The target is the magnesium transporter MgtE intracellular domain-containing protein from Oscillibacter.

Target sequence: MDDKTRQTINQLNQDPATVQRLLTSQDGRRLVEMMTQANGGAAMQQAAMSAMRGDSARITQMINQLMQSPEGAALVERINQATQK

Starting antibody Fv, numbered sequentially along the heavy (HC) and light (LC) chains: VH: EVQLVESGGDLVKPGGSLKLSCAASGFTFSSDWMSWVRQTPDKRLEWVATIYDDGNEKYYPDTVKGRFTISRDNAKNTLYLQMSSLKSEDTAMYYCTRNPDTDLSTDEVYGYWGQGTSVTVSS VL: NIMMTQSPSSLAVSAGEKVTMNCKSSQSENPFEDYFAIHAWYQQKPGQSPKLLIYWYSTRNSGVPDRFTGSGSGTDFTLTISSVQTEDLAVYYCHQDSYKSRWTFGGGTKLEIK

In silico complex, binder last:
Amino acid sequence: MDDKTRQTINQLNQDPATVQRLLTSQDGRRLVEMMTQANGGAAMQQAAMSAMRGDSARITQMINQLMQSPEGAALVERINQATQK
Amino acid sequence: EVQLVESGGDLVKPGGSLKLSCAASGFTFSSDWMSWVRQTPDKRLEWVATIYDDGNEKYYPDTVKGRFTISRDNAKNTLYLQMSSLKSEDTAMYYCTRNPDTDLSTDEVYGYWGQGTSVTVSS
Amino acid sequence: NIMMTQSPSSLAVSAGEKVTMNCKSSQSENPFEDYFAIHAWYQQKPGQSPKLLIYWYSTRNSGVPDRFTGSGSGTDFTLTISSVQTEDLAVYYCHQDSYKSRWTFGGGTKLEIK
């Protein structure tokens, strides 16, 4: 996982307003859809609930796997650019 | 300025076919998810189709699935709706529109609709 | 398969009065999908296409006057017009944009000015 993506995950963990903006954006919604398609709805729900309790290990693992595809990597890069400013 | 201009609406007989177009300008069309929504004579709004930015993901309600096909030509900034096996229930004003999503880079929300094109399915 | 119930179906008020209209969506079979839905209000004046007023329950779209206020959470959300103007004559629609871009609209509330 590159440094920029790590910085974005750390920022999201500390900024609920940015998480809300992400989840209502086209790219954020696409990210959730692709991760849900790859992992299943139940796994996504468990990972999201864990992240809300401060344990982002499963979300991070899912993002790393998504980035193995060109489509996933491009999506994550767009999100990093938009959230890092 | 964002503009969405629908065309191709007509009077057709049941069982017929029709292709609608929507010309887009004033935004980066190739980056946006686009939808068709219809307004029936009783003024109800009904979602008809959504297509993702690269054209690979398409979604429909059961009422039109298998009869309608949404498509896009990003080089021409044009959205399409191919309608077949038309029924009287498909009589409506058809609008193309953008989802009210937040743009992360600008914090602006999209939610523009065209003026509509009228489709009448009647014997 | 989200259903939207919008009430009332019509209102007639005098200019300057406060109006409130309500929307309730059904929960999807998977509540995770509802968590990521966008909830909005559209205004359609006679002879015009719908315009986005409110998104994300309560955020006013650019150029929308302060008299329009959205509120709510979960499946229940409300549009309030604090002091109705004559130019507010319209049909108002609530809207939910759900997971995988499934869209649902309420049946509309027709606002008339006496």

All structures here were modeled, so read every effect on binding as a prediction rather than a measurement.

HC Y52->I / LC Y35->T ranked worse than the starting Fv, which stayed the parent. HC Y52 in CDR-H2 had rested against target R30 and hydrogen-bonded to E33, while LC Y35 in CDR-L1 had only grazed target L23. The variant could not be placed reliably on the target. Isoleucine cannot make that hydrogen bond, which makes the HC mutation the likelier cause, but neither was tested alone.

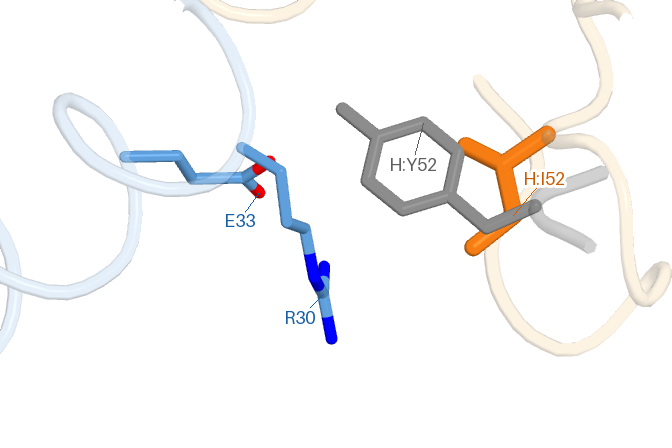
HC Y52->I with target R30 and E33, showing the old side chain in gray, the new one in orange and the target residues in blue. Only one of the repeated predictions is pictured each time, with dashes for its possible hydrogen bonds; only those that persist from model to model count as bonds in the text.

HC E57->D in CDR-H2 left predicted binding essentially unchanged and was not kept. Aspartate is one methylene shorter than glutamate, but it still reached target R30 to form the salt bridge.

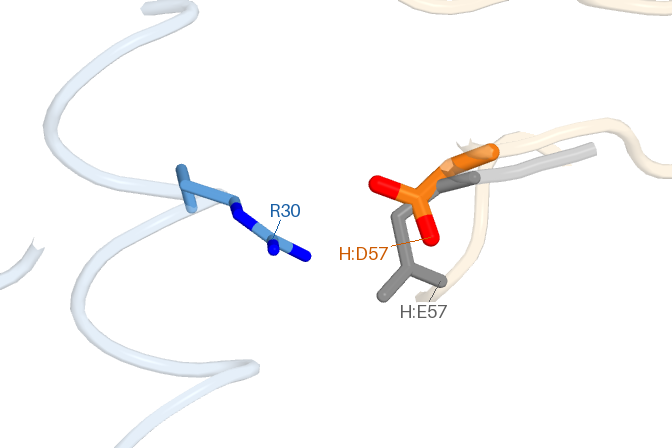
HC E57->D beside target R30.

LC Y99->N in CDR-L3 ranked level with the parent, so tyrosine stayed. Its ring had lain against target E33, whereas asparagine only brushed R29 and E33. That packing apparently contributed little.

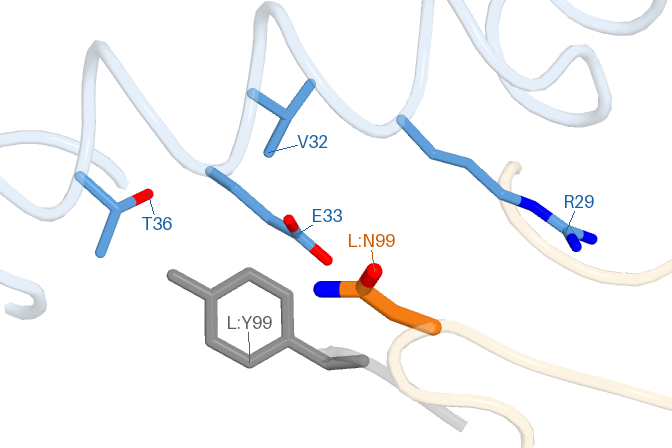
LC Y99->N with target R29, V32, E33 and T36.

LC T59->N in CDR-L2 gave a predicted gain and became the parent. Threonine had made no consistent contact, while asparagine just reached target Q20. Elsewhere, HC D101 settled against target S25, and LC F32 against target T36 and G41. An amide is a suitable partner for glutamine, though with so light a contact the gain may also reflect those wider adjustments.

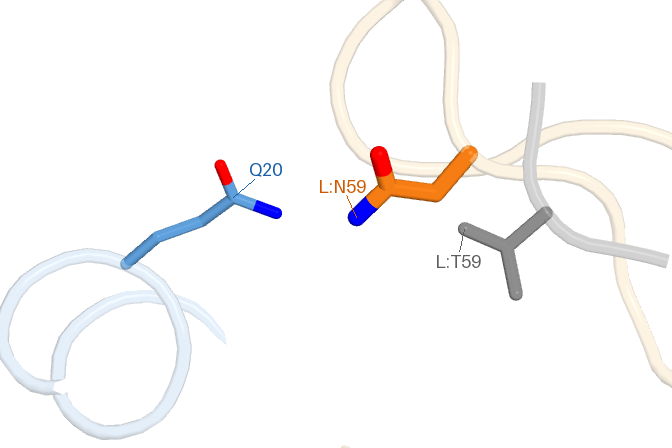
LC T59->N beside target Q20.

With LC Y99->F, predicted binding was about the same, and the parent was retained. Phenylalanine kept the contacts that tyrosine now made with target E33 and T36 and added V32. LC S98 gained a backbone hydrogen bond to target R29, while LC W56 lost its packing with target L23. The hydroxyl appeared dispensable.

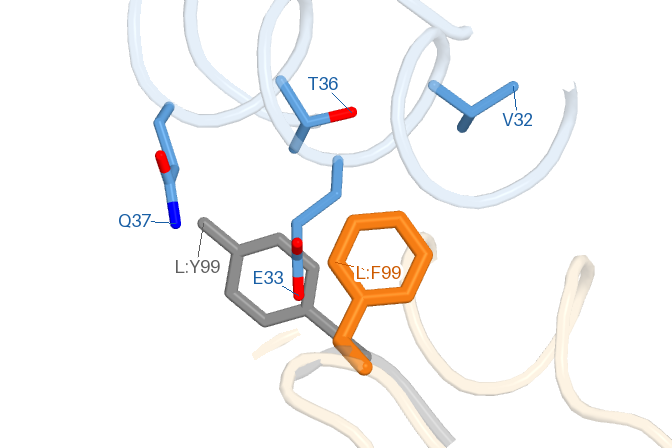
LC Y99->F with target V32, E33, T36 and Q37.

LC W56->F in CDR-L2 was neutral in silico and was not carried forward. Tryptophan had covered target Q20, L23 and T24. The smaller ring kept Q20 and T24, which seemed to be enough.

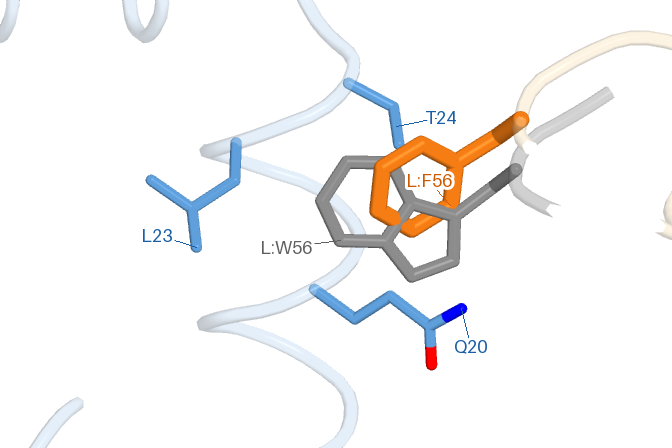
LC W56->F with target Q20, L23 and T24.

HC L104->V / LC N30->D produced a large predicted loss and was dropped. HC L104 in CDR-H3 had nestled among target R21, L22, S25 and A82, with a backbone hydrogen bond to R21. LC N30 in CDR-L1 had merely skimmed target G41. No dependable model of the complex emerged. Valine may be too short to fill the leucine's site, although the new LC charge could also have been responsible.

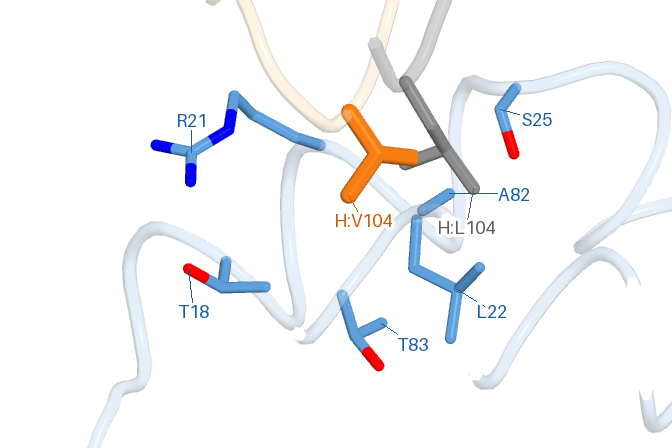
HC L104->V with nearby target residues, including R21, L22, S25 and A82.

HC D101->S / HC L104->I, both in CDR-H3, ranked far better and became the parent. Serine stayed against target S25 and Q26 but gave up aspartate's salt bridge to R29. Isoleucine kept the backbone hydrogen bond to target R21 and the packing with L22, S25 and A82, though it no longer leaned on R21. LC F36 gained a backbone hydrogen bond to target R29, LC Y55 met target T24, and LC W56 lost its packing with target L23.

The salt bridge may have been expendable because LC D97 also offered target R29 an acid, and isoleucine's branching may have suited the hydrophobic site. This variant could not tell the two contributions apart.

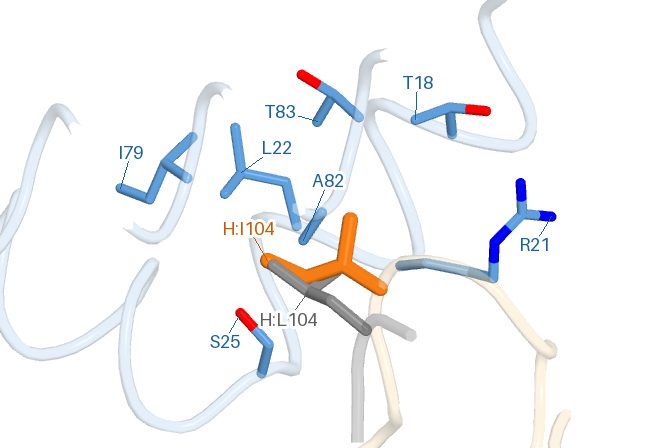
HC L104->I with nearby target residues, including R21, L22, S25, I79 and A82.

HC D107->F in CDR-H3 made predicted binding much weaker and was rejected. Both side chains lay against target R21, so the contacts do not explain the loss. Possibly the bulky ring was hard to accommodate in the loop.

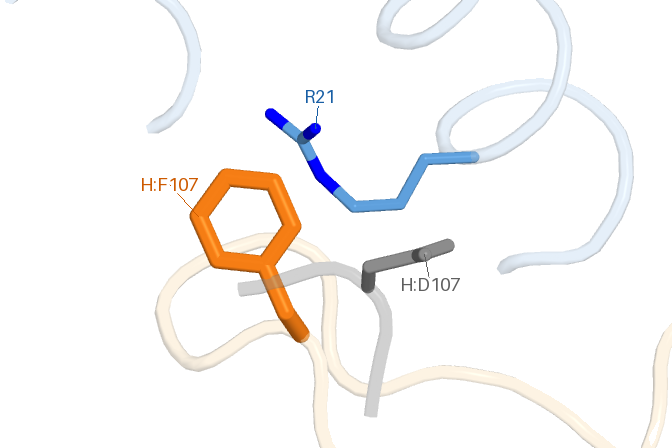
HC D107->F beside target R21.

HC S105->Y / LC I38->Q badly underperformed in silico, leaving the parent in place. In CDR-H3, tyrosine exchanged serine's faint contacts with target R21 and A82 for packing against K85. In CDR-L1, glutamine replaced isoleucine's packing against target T24 and R29 with a hydrogen bond to the L23 backbone. The backbone bond between LC F36 and target R29 also disappeared. A polar group in a packed site may not have repaid the cost of shedding water, but the tyrosine could share the blame.

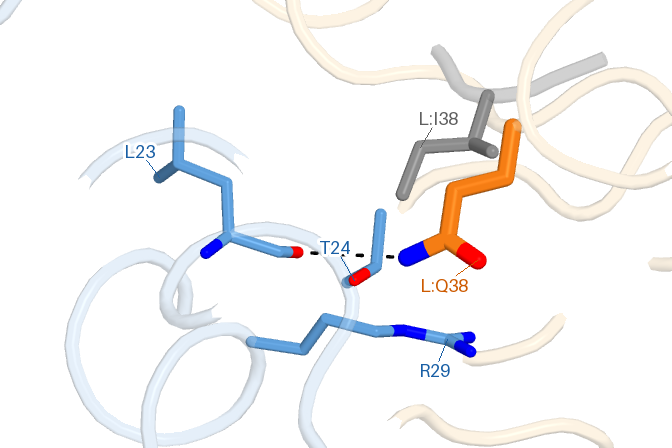
LC I38->Q with target L23, T24 and R29.

LC S98->Y in CDR-L3 made no real difference to the ranking and was not adopted. Both residues bonded to target R29 through their backbone, which probably explains why a much larger side chain was tolerated.

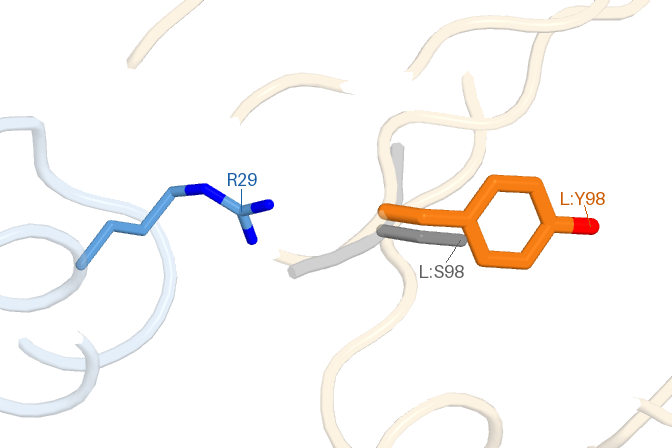
LC S98->Y beside target R29.

After LC Y35->H, predicted binding was effectively unchanged, and tyrosine was retained. Either ring rested against target Q45, suggesting that the smaller, more polar one served equally well.

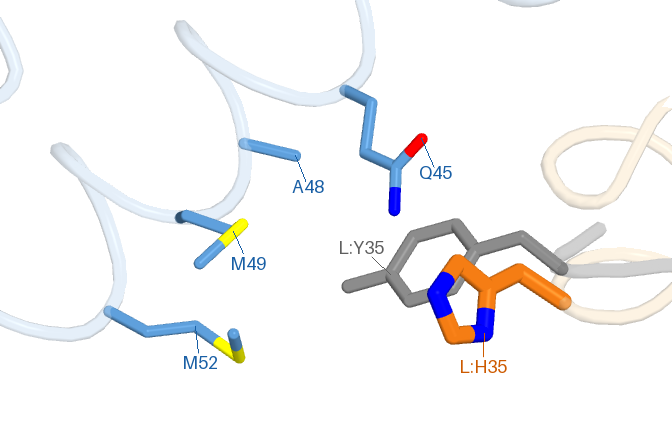
LC Y35->H with target Q45, A48, M49 and M52.

LC F32->Y / LC N59->D sharply reduced predicted binding and was discarded. In CDR-L1, tyrosine kept phenylalanine's contacts with target T36, G41 and M44, added Q45 and hydrogen-bonded to T36. Aspartate grazed target Q20 as asparagine had, and LC F36 lost its backbone bond to target R29. Extra contacts did not guarantee a better ranking. The cost could have come from fitting a hydroxyl into a largely nonpolar patch, from the new charge, or from both.

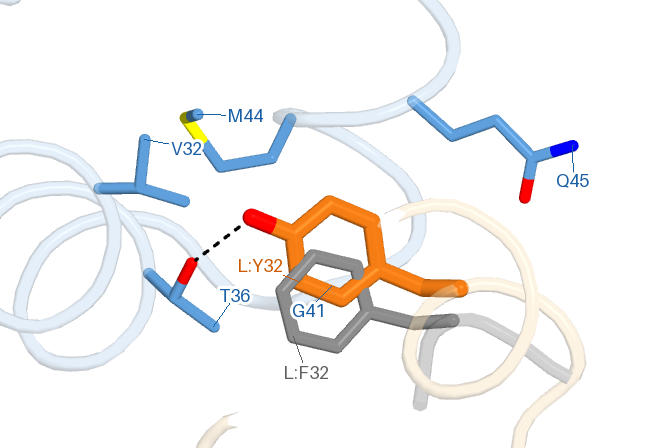
LC F32->Y with target V32, T36, G41, M44 and Q45.

HC E57->Y / HC I104->L ranked far worse, so the parent stood. Tyrosine lay against target R30 but could not replace the salt bridge. Leucine made isoleucine's contacts and regained packing with target R21. Elsewhere, HC Y59 bonded to target E33 and LC F32 reached target A48, while packing was lost between HC Y52 and target R30, HC S101 and target S25, and LC F32 and target T36. Losing the charge pair is a plausible cause, given that aspartate had been tolerated, but the return to leucine may also have mattered.

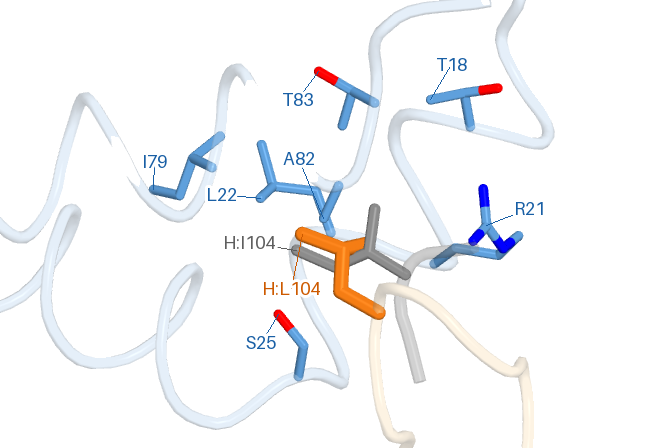
HC I104->L with nearby target residues, including R21, L22, S25 and A82.

HC D107->G improved predicted binding and was carried forward as the parent. Glycine gave up most of aspartate's contact with target R21, but HC S105 gained a backbone hydrogen bond to that arginine, and HC S101 bonded to the backbone of target Q26. HC S101 lost its packing with target S25, as did LC F32 with target T36. Removing the side chain may have let CDR-H3 settle more favorably, which would also fit the loss with phenylalanine.

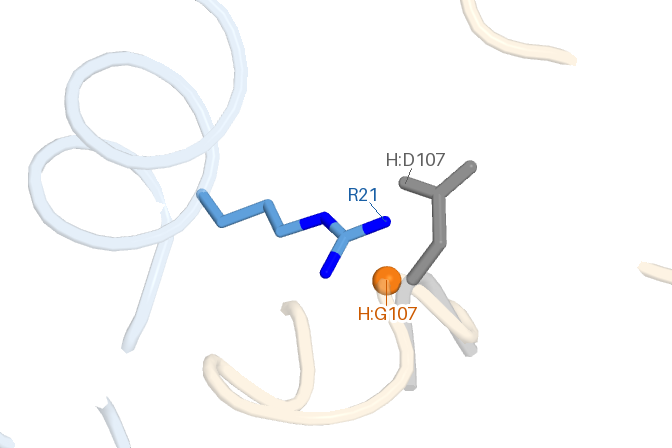
HC D107->G beside target R21.

LC F32->I performed about as well as the parent in silico and was not kept. In this parent, phenylalanine touched target G41 and Q45, whereas isoleucine touched T36, G41 and M44. LC Y35 also picked up target A48, and LC K100 target Q37. A hydrophobic side chain seemed sufficient here, even without a ring.

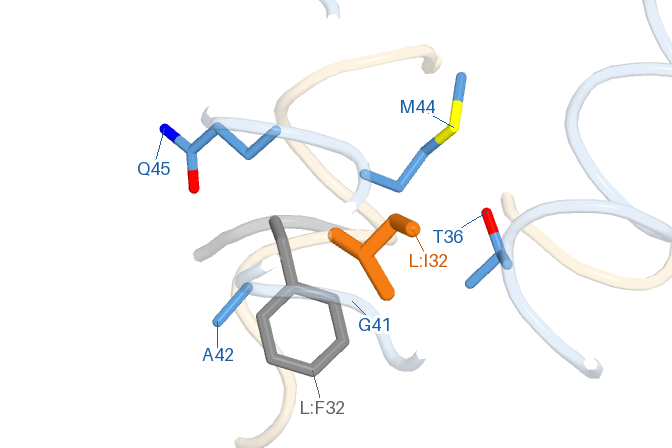
LC F32->I with target T36, G41, A42, M44 and Q45.

HC I104->E caused a large predicted loss and was rejected. Glutamate held no lasting contact, giving up isoleucine's packing with target L22, S25 and A82 and its backbone bond to R21. The backbone bonds from HC S105 and LC F36 went too, along with the contact between LC Y35 and target Q45. New packing of LC F32 with target M44 and LC W56 with target L23 did not compensate. A carboxylate probably could not sit in this largely hydrophobic site, even with an arginine nearby.

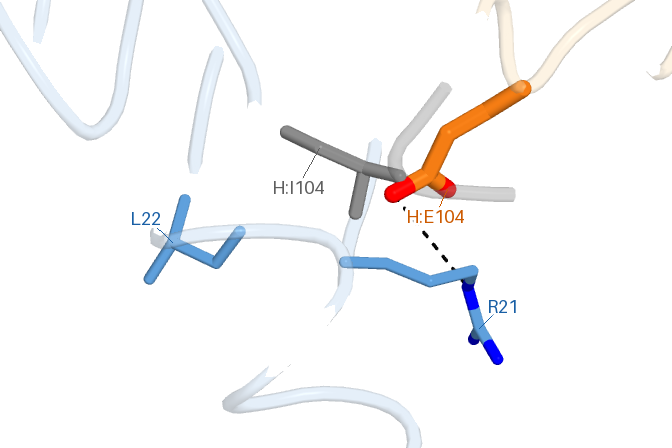
HC I104->E with target R21 and L22, the old binder overlaid on the new pose.

The best design overall carried HC D101->S / HC L104->I / HC D107->G / LC T59->N. It ranked far better than the starting Fv, and its interface was modeled with confidence.

Final sequence: VH: EVQLVESGGDLVKPGGSLKLSCAASGFTFSSDWMSWVRQTPDKRLEWVATIYDDGNEKYYPDTVKGRFTISRDNAKNTLYLQMSSLKSEDTAMYYCTRNPSTDISTGEVYGYWGQGTSVTVSS VL: NIMMTQSPSSLAVSAGEKVTMNCKSSQSENPFEDYFAIHAWYQQKPGQSPKLLIYWYSNRNSGVPDRFTGSGSGTDFTLTISSVQTEDLAVYYCHQDSYKSRWTFGGGTKLEIK

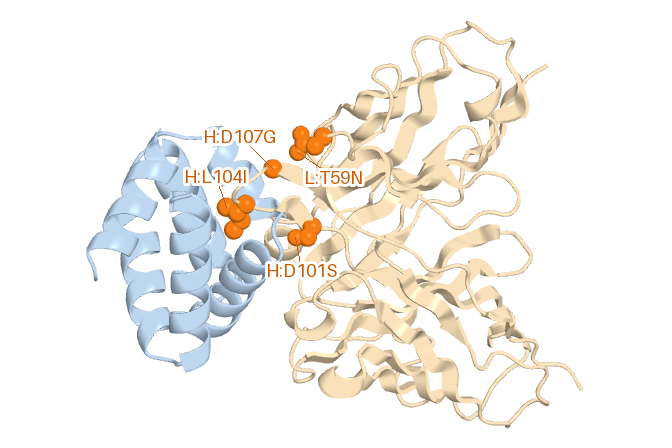
The whole final complex, with the target in pale blue, the binder in pale orange and the side chains that differ from the start as orange spheres.

Against this target, the predictions favor a CDR-H3 that places a hydrophobic side chain from HC 104 against target L22, S25 and A82. Isoleucine there, together with serine at HC 101, ranked best, and glycine was preferred at HC 107. In the final model, HC T102 also hydrogen-bonded to target T24, and HC S31 and W33 to target Q26, though these positions were never varied.

The favored designs met the target's charged residues with polar partners: an acid of either length at HC 57 for target R30, HC Y52 for target E33, and LC D97, also never varied, for target R29. They had nonpolar side chains at LC 32, 36 and 38, and asparagine at LC 59, which hydrogen-bonded to target Q20 in the final model. Ring swaps were tolerated at LC 35 and 56, as were larger changes at LC 98 and 99.

The predictions argue most directly against an acid at HC 104 and a bulky ring at HC 107. With less certainty, because these mutations came in pairs, they also disfavor shortening HC 104, removing the HC 57 acid or the HC 52 tyrosine, and adding polar groups at LC 32 or 38.